Biochemist: What are we starting from?

Structural biologist: A nanobody, numbered sequentially along its chain, modelled against an anti-sigma factor antagonist from Virgisporangium. All structures and outcomes here are computed, not measured, with each effect coming from a comparison of predicted interfaces.

Target: MTVDPGTQLTVQPVGDDVVRVSGELDIRTCERLERMAGALVDNGHRVVLDLGELTFCDSTGLAVLVRLHKRAEAAGGTLVLRSPVPRVHNLLTLTGLTRLFRVE

Starting nanobody: DVQLVESGGGLVNPGGSLRLSCAASGRTSSIKIMGWFRQAPGKEREFVVAIKDGRAYYDAVSLEGRFTISRDNAKNTVYLQINSLRPEDTAVYYCASGNELIDLSDLPIFIPGYWGQGTLVTVSS

Folding the sequences together gives this model.
């Protein structure tokens, strides 16, 4: 009998340029998001990260979100953060990043 | 457990200067980073500056050249010198401490663990 360790972060495409991000975004998981969402933002479209199921984010996770924002701008597109839960929204406010991101 | 107490706020004329102080007490030996945030009336709290290992990390856009942070480790005190004050600098200034700072070139991300009570700076018109 094997016990599968659960994924700490799930990154799931759910529409054209819309990605649902679930779980915890930190040093262990940030590379997965950066790789998968990076490929989308490089196309120069409006990319939405649905954060409604993102329950934890630390400074490493925030750094990934900032890098993705910069990549989207460089490609002529836009990164949108959708529905961050209060804990994540408060972190964006605390760090002064709400003026950087487009939050819906 | 860290306590932060700000002082030095007050009413000042445009073009004037103020020096804010923040004294840390409690478990201060574990503090690596100290800094300042501010909150203007009706606005969200925003990052101003942090100091880590003697190096200052400023918000890139609006504060260059007018704000100077320094730290006296012997007194566990950080200072914010604010020069050429403008009405838009009116805000409650909060001292903060923590151990997480990521330098993304011109966008430092400082996550505080402890906050002071704030000190009000009012620049008259």
């Amino acid at each position: 009998m094997t016990v599968d360790p659960g994924t700490q972060l799930t990154v799931q495409p759910v529409g054209d340029d819309v990605v649902r991000v679930s779980g915890e975004l930190d040093i262990r998981t940030c590379e997965r998001l950066e790789r998968m969402a990076g490929a989308l933002v490089d196309n120069g479209h409006r990319v939405v990260l649905d954060l409604g199921e993102l329950t934890f984010c630390d400074s490493t996770g925030l750094a990934v979100l900032v890098r993705l924002h910069k990549r989207a701008e460089a490609a002529g597109g836009t990164l949108v953060l959708r529905s961050p839960v209060p804990r994540v929204h408060n972190l964006l406010t605390l760090t002064g990043l709400t003026r950087l991101f487009r939050v819906e | 457990d860290v306590q932060l107490v700000e002082s030095g706020g007050g009413l000042v004329n445009p073009g004037g200067s103020l020096r804010l102080s923040c004294a840390a007490s409690g478990r201060t030996s574990s503090i690596k980073i100290m800094g300042w945030f501010r909150q203007a009336p009706g606005k969200e709290r925003e990052f101003v500056v942090a100091i880590k290992d003697g190096r200052a990390y400023y918000d890139a856009v609006s504060l260059e050249g007018r704000f100077t942070i320094s730290r006296d480790n012997a007194k566990n005190t950080v200072y914010l010198q604010i020069n050429s004050l403008r009405p838009e600098d009116t805000a409650v200034y909060y001292c903060a401490s923590g151990n997480e700072l990521i330098d993304l070139s011109d966008l430092p991300i400082f996550i505080p663990g402890y906050w002071g009570q704030g000190t009000l700076v009012t620049v008259s018109s």

Biochemist: How does it sit?

Structural biologist: Its CDR3 loop covers a mostly helical patch. Nanobody residues I102, L104, L107, I109 and I111 lie against target residues including L62, A63, V66, T95 and L97, while P112 and framework W115 meet the target's L94. The nanobody's E46 and D59 form salt bridges with the target's R99, and its D106 with K70.

Biochemist: What does I102F+D103E+I109F+G113A do in CDR3?

Structural biologist: This mutant is predicted to bind more tightly and becomes the best design so far. The pose shifts. F102 reaches the target's A63, V66 and R67, where isoleucine met S59 and A63. Position 109 trades the target's L62 and T95 for G96, L97 and L100, a nonpolar patch suited to a ring. E103 has no steady partner, A113 grazes the target's S59, and L104 moves onto the target's K70 and L100. No single replacement can take the credit.

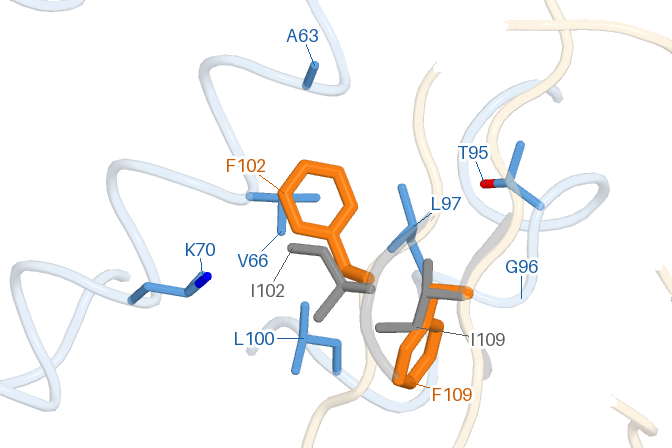
I109F and I102F near target A63, V66, L97 and L100, with the old binder laid onto the new pose; old side chains are gray, new ones orange and target residues blue. Each close-up shows one of several predicted models, with close polar atoms joined by dashes; the text goes by what most predictions agree on, which may be fewer bonds.

Biochemist: What about L104S, in the same loop?

Structural biologist: The modelled interaction gets weaker, so leucine stays. Serine hydrogen-bonds to the target's E73 but gives up K70 and L100, which suggests that the bond cannot replace the nonpolar contact.

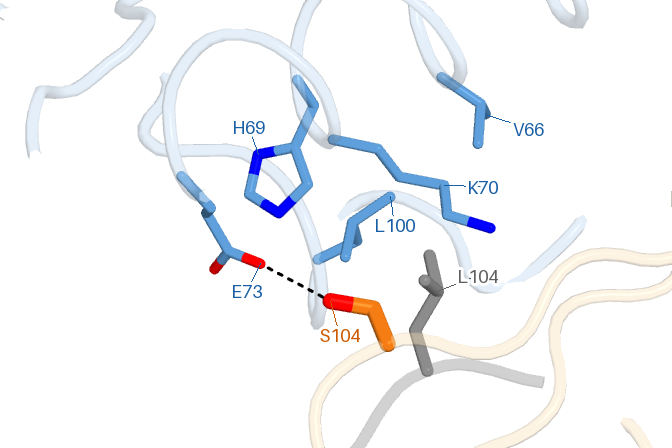
L104S beside target K70, E73 and L100.

Biochemist: And shortening a CDR3 acid with E100D?

Structural biologist: It ranks higher and is carried forward. Both side chains rest against the target's A63, so the contacts don't explain the gain.

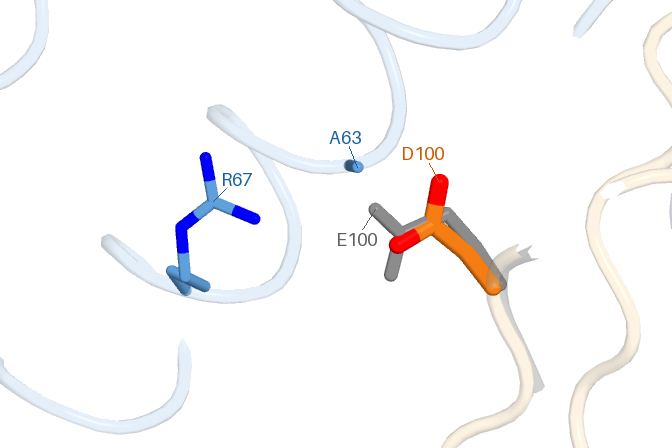
E100D near target A63 and R67.

Biochemist: How does P108L, also in CDR3, fare?

Structural biologist: The modelled interface improves, and we keep it. Either residue only brushes the target's R99, while the nanobody loses its D59 salt bridge to R99 and its I111 contact with A63. Removing proline may let the loop relax, but that is a guess.

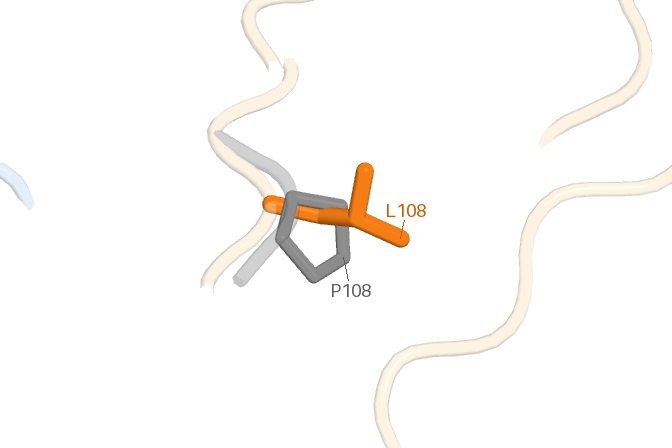
P108L, with no target residue close enough to draw.

Biochemist: Suppose we add a hydroxyl with F102Y?

Structural biologist: That scores far below the best design so far. Of the target's A63, V66 and R67, tyrosine retains only V66, and the nanobody's D100 loses A63, although the D59 salt bridge returns. The hydroxyl may keep the ring from seating against the helix.

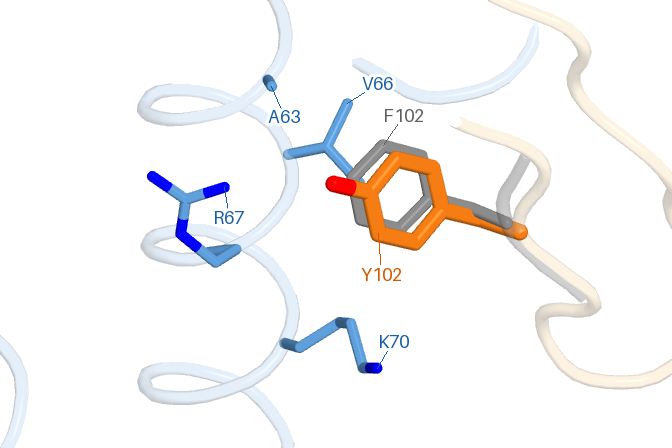
F102Y beside target A63, V66 and R67.

Biochemist: And going back with F102I?

Structural biologist: Predicted binding is much weaker. Isoleucine holds the target's A63 and V66 but misses R67, and F109 loses the target's G96. Contacts gained by the nanobody's E44, I111 and W115 don't compensate. This isolates phenylalanine's value here, probably as a flat, nonpolar face with enough reach, so F102 stays.

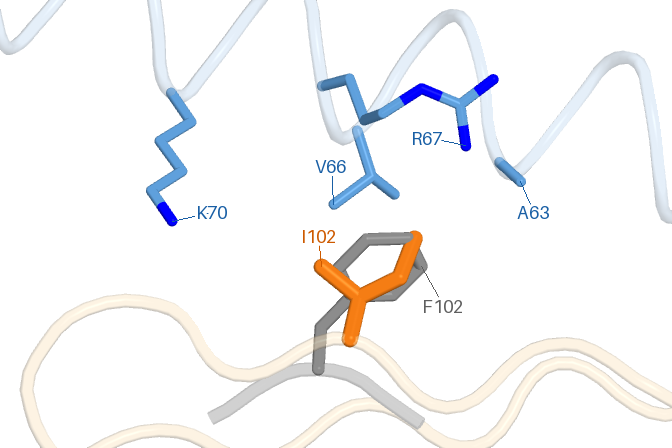
F102I beside target A63, V66 and R67.

Biochemist: What happens with L104V?

Structural biologist: The modelled interaction gets stronger, making this the best design so far. Valine keeps the same target partners, K70 and L100. The contacts give no reason, though a compact nonpolar group may fit more easily.

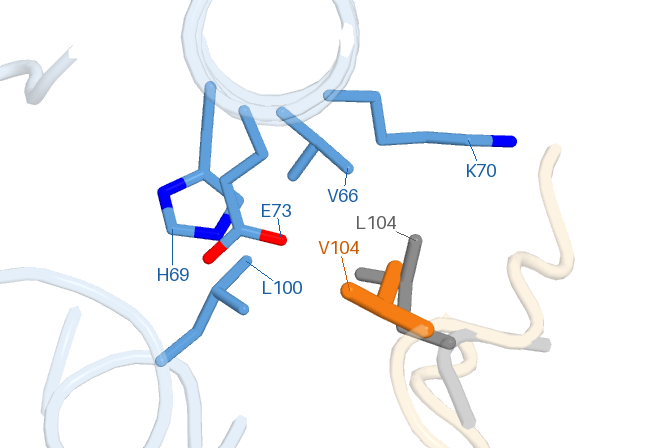
L104V near target K70 and L100.

Biochemist: How about F109Y+I111K in CDR3?

Structural biologist: The pair ranks far lower, and the nanobody docks differently. Y109 leaves the target's G96 and L97 for V66, H69 and K70, still touching L100 and hydrogen-bonding to E73. K111 abandons the target's S59, L62 and L97 for L100 and a salt bridge with E73. Polar groups may be unwelcome in the old sites, but I can't separate the two replacements.

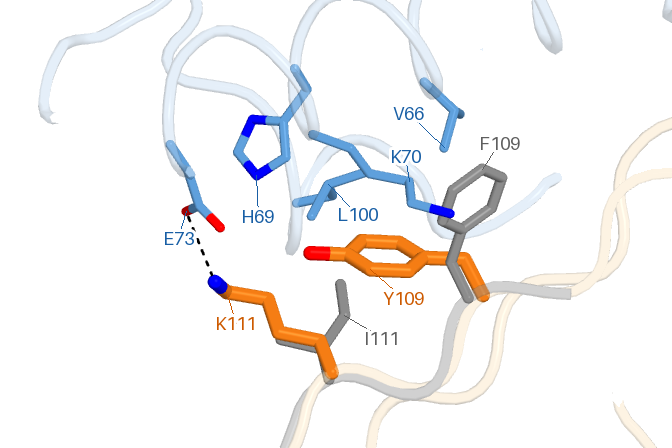
F109Y and I111K near target H69, K70, E73 and L100, with the old binder laid onto the new pose.

Biochemist: And F109Q alone?

Structural biologist: The modelled interface deteriorates sharply. Glutamine touches the target's L97 and L100 but loses G96, and new hydrogen bonds from the nanobody's S105 and L108 backbone don't rescue it. An amide is probably a poor substitute for a ring among leucines.

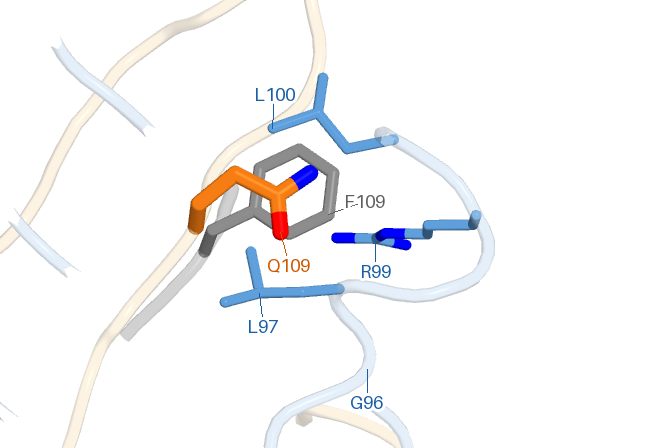
F109Q beside target G96, L97 and L100.

Biochemist: What about a charge there, F109K?

Structural biologist: It scores far below the best design so far, with no reliable placement to read contacts from. Lysine would bring a charge to the target's nonpolar L97 and L100, close to the positive R99, which plausibly explains it. We keep F109.

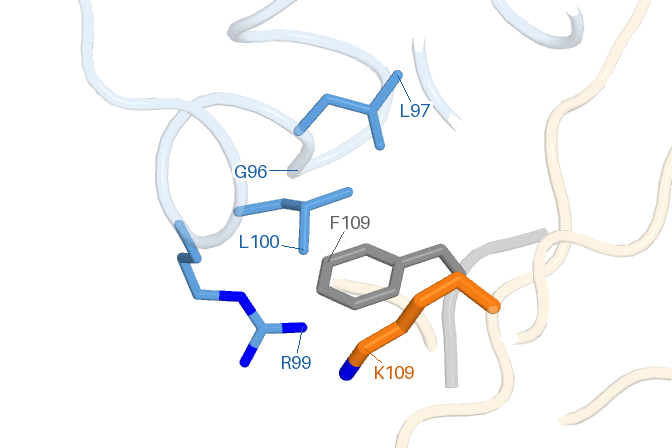
F109K laid onto the earlier pose, near target L97, R99 and L100.

Biochemist: What does an acid do in V104E?

Structural biologist: This mutant is predicted to bind much more weakly. Glutamate forms a salt bridge with the target's R67 but leaves K70 and L100, and F109 loses the target's G96. As with serine, a polar bond seems a poor trade.

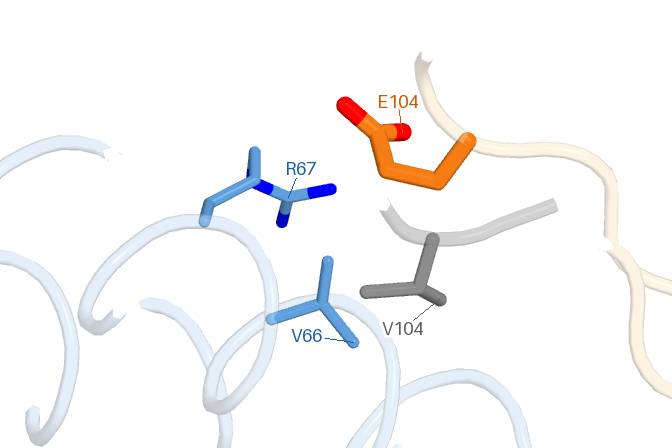
V104E near target V66 and R67, with the old binder laid onto the new pose.

Biochemist: And P112N+A113H, toward the end of CDR3?

Structural biologist: Together they rank far lower. N112 skims the target's S59 and T95 as proline did, and H113 turns a faint touch on S59 into closer contact and a hydrogen bond. That doesn't explain the drop; lost loop rigidity or added bulk might.

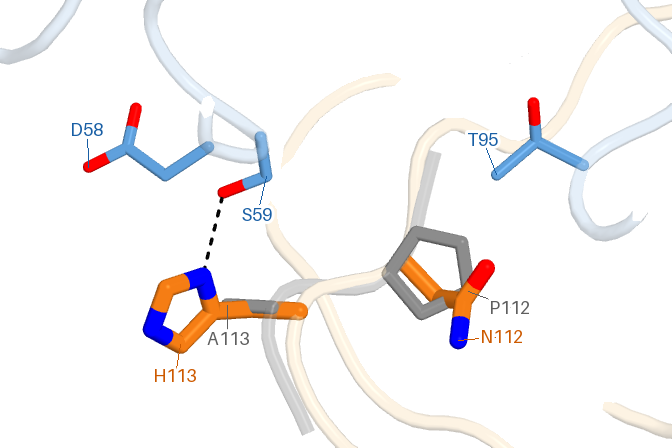
A113H and P112N near target D58, S59 and T95.

Biochemist: What comes of I111P?

Structural biologist: The modelled interaction gets far weaker, and the binding mode becomes uncertain. Isoleucine lay against the target's S59, L62 and L97. Proline has less reach and restricts the backbone, so it may spoil both that fit and the loop's shape.

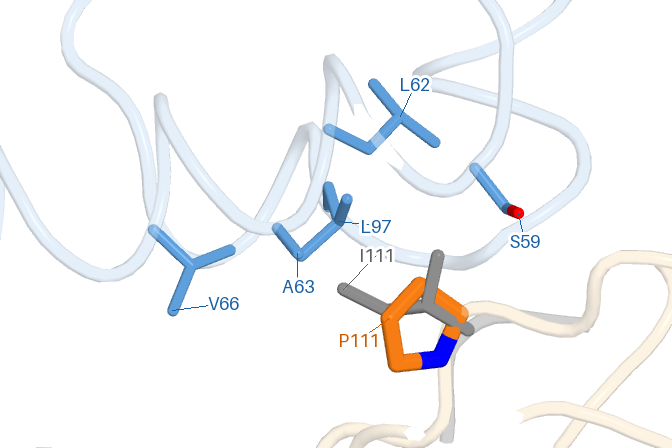
I111P near target S59, L62 and L97.

Biochemist: And its CDR3 neighbour, with F110W?

Structural biologist: It also ranks far lower, without a dependable pose. F110 hardly meets the target, just grazing T95, so contacts explain little. Perhaps it supports the loop in a way the larger ring cannot.

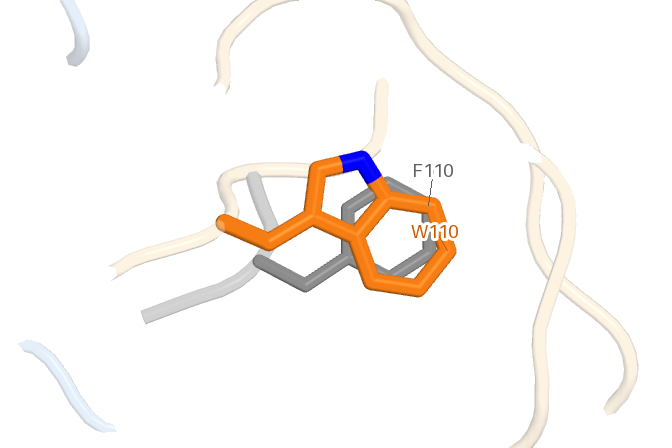
F110W laid onto the earlier pose, with no target residue close enough to draw.

Biochemist: How does V104Y compare?

Structural biologist: It scores far below valine, despite keeping the target's K70 and L100 and adding H69. The contacts alone don't account for that, but the variants at 104 together suggest a preference for something small and nonpolar.

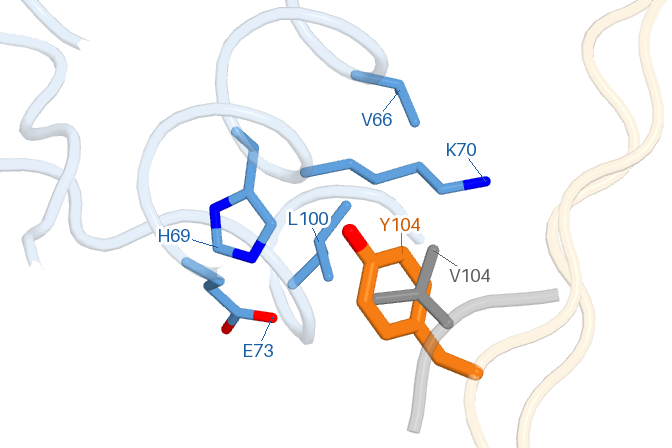
V104Y beside target H69, K70 and L100.

Biochemist: What about S105L+F109L+I111N+P112L, all in CDR3?

Structural biologist: The modelled interface deteriorates badly, and the nanobody cannot be placed with confidence. S105 and P112 were peripheral, whereas F109 and I111 covered the target's L62, L97 and L100. Losing that cover is a likely cause, though no replacement is isolated.

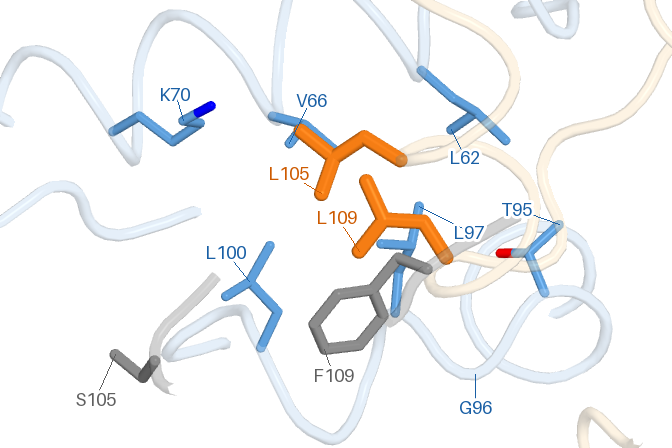
F109L and S105L laid onto the earlier pose, near target V66, K70, L97 and L100.

Biochemist: And reverting with D100E?

Structural biologist: The ranking is essentially unchanged, so aspartate stays. Both acids meet the target's A63, and aspartate's earlier advantage doesn't show in this background.

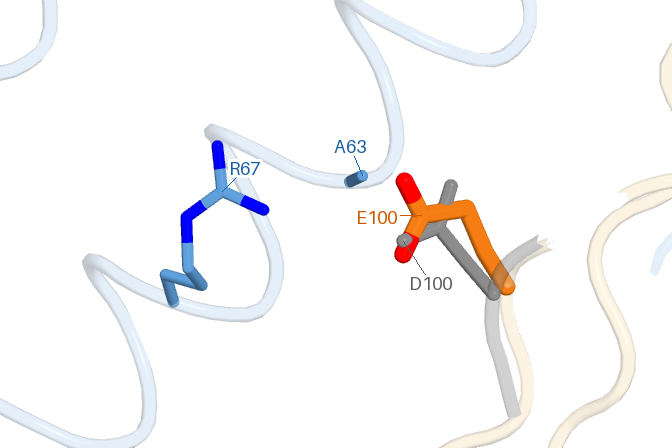
D100E near target A63 and R67.

Biochemist: What does D59T+F102M+S105T+A113G do, with the first in CDR2?

Structural biologist: Predicted binding is far weaker, and the pose shifts. M102 meets the target's S59 and T60 instead of A63, V66 and R67, while V104 loses the target's K70 and L100. The nanobody's T59 and G113 have no steady partners, and T105 only brushes the target's K70. Losing the ring at 102 may contribute, but the effects are entangled.

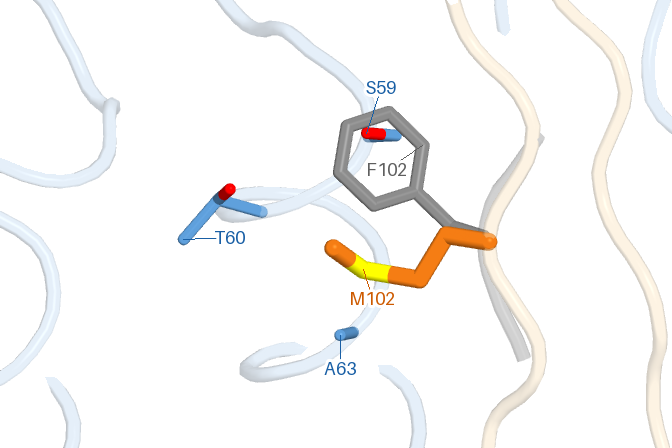
F102M near target S59, T60 and A63, with the old binder laid onto the new pose.

Biochemist: And D100Y+S105G in CDR3?

Structural biologist: This mutant is predicted to bind more tightly and is kept. Where aspartate met only the target's A63, Y100 spreads across S59, T60 and A63 and hydrogen-bonds to T60. Tyrosine suits such a partly polar surface. G105 loses serine's faint contact with the target's E73. The new contacts point to tyrosine, but glycine's share is unknown.

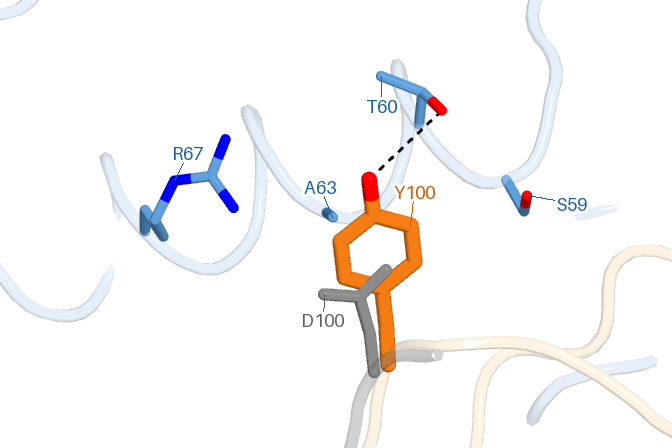
D100Y beside target S59, T60 and A63.

Biochemist: Which design comes out best overall?

Structural biologist: That one, which ranks far above the start and has a confidently predicted interface. It carries E100Y+I102F+D103E+L104V+S105G+P108L+I109F+G113A.

Final nanobody: DVQLVESGGGLVNPGGSLRLSCAASGRTSSIKIMGWFRQAPGKEREFVVAIKDGRAYYDAVSLEGRFTISRDNAKNTVYLQINSLRPEDTAVYYCASGNYLFEVGDLLFFIPAYWGQGTLVTVSS

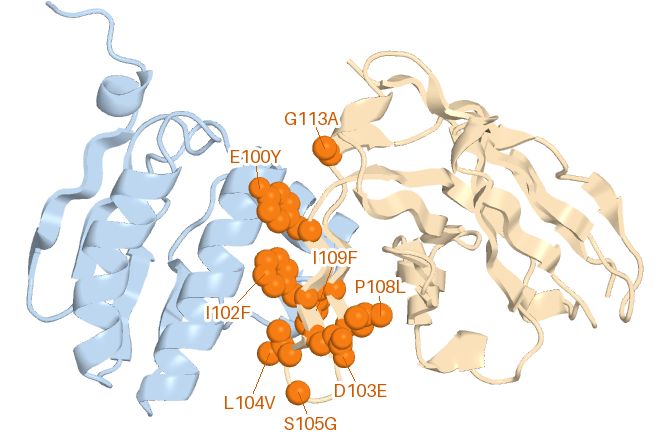
The whole final complex, with the target pale blue, the binder pale orange and side chains that differ from the start as orange spheres.

Biochemist: So what does this target want from a binder?

Structural biologist: The predictions favor a largely nonpolar CDR3 face. They favor phenylalanine at 102 against the target's A63, V66 and R67, and at 109 against its G96, L97, R99 and L100. Compact valine suits 104, by the target's K70 and L100, and isoleucine suits 111, by its S59, L62 and L97. Tyrosine at 100, seen only alongside G105, covers the polar edge at the target's T60. Framework E44 and R45 add contacts with the target's T93 and L94.

They disfavor polar or charged side chains at 102, 104 and 109, even when a new hydrogen bond or salt bridge forms. Also avoid a large ring at 104, proline at 111 and tryptophan at 110, where even a residue with little target contact proves sensitive to replacement.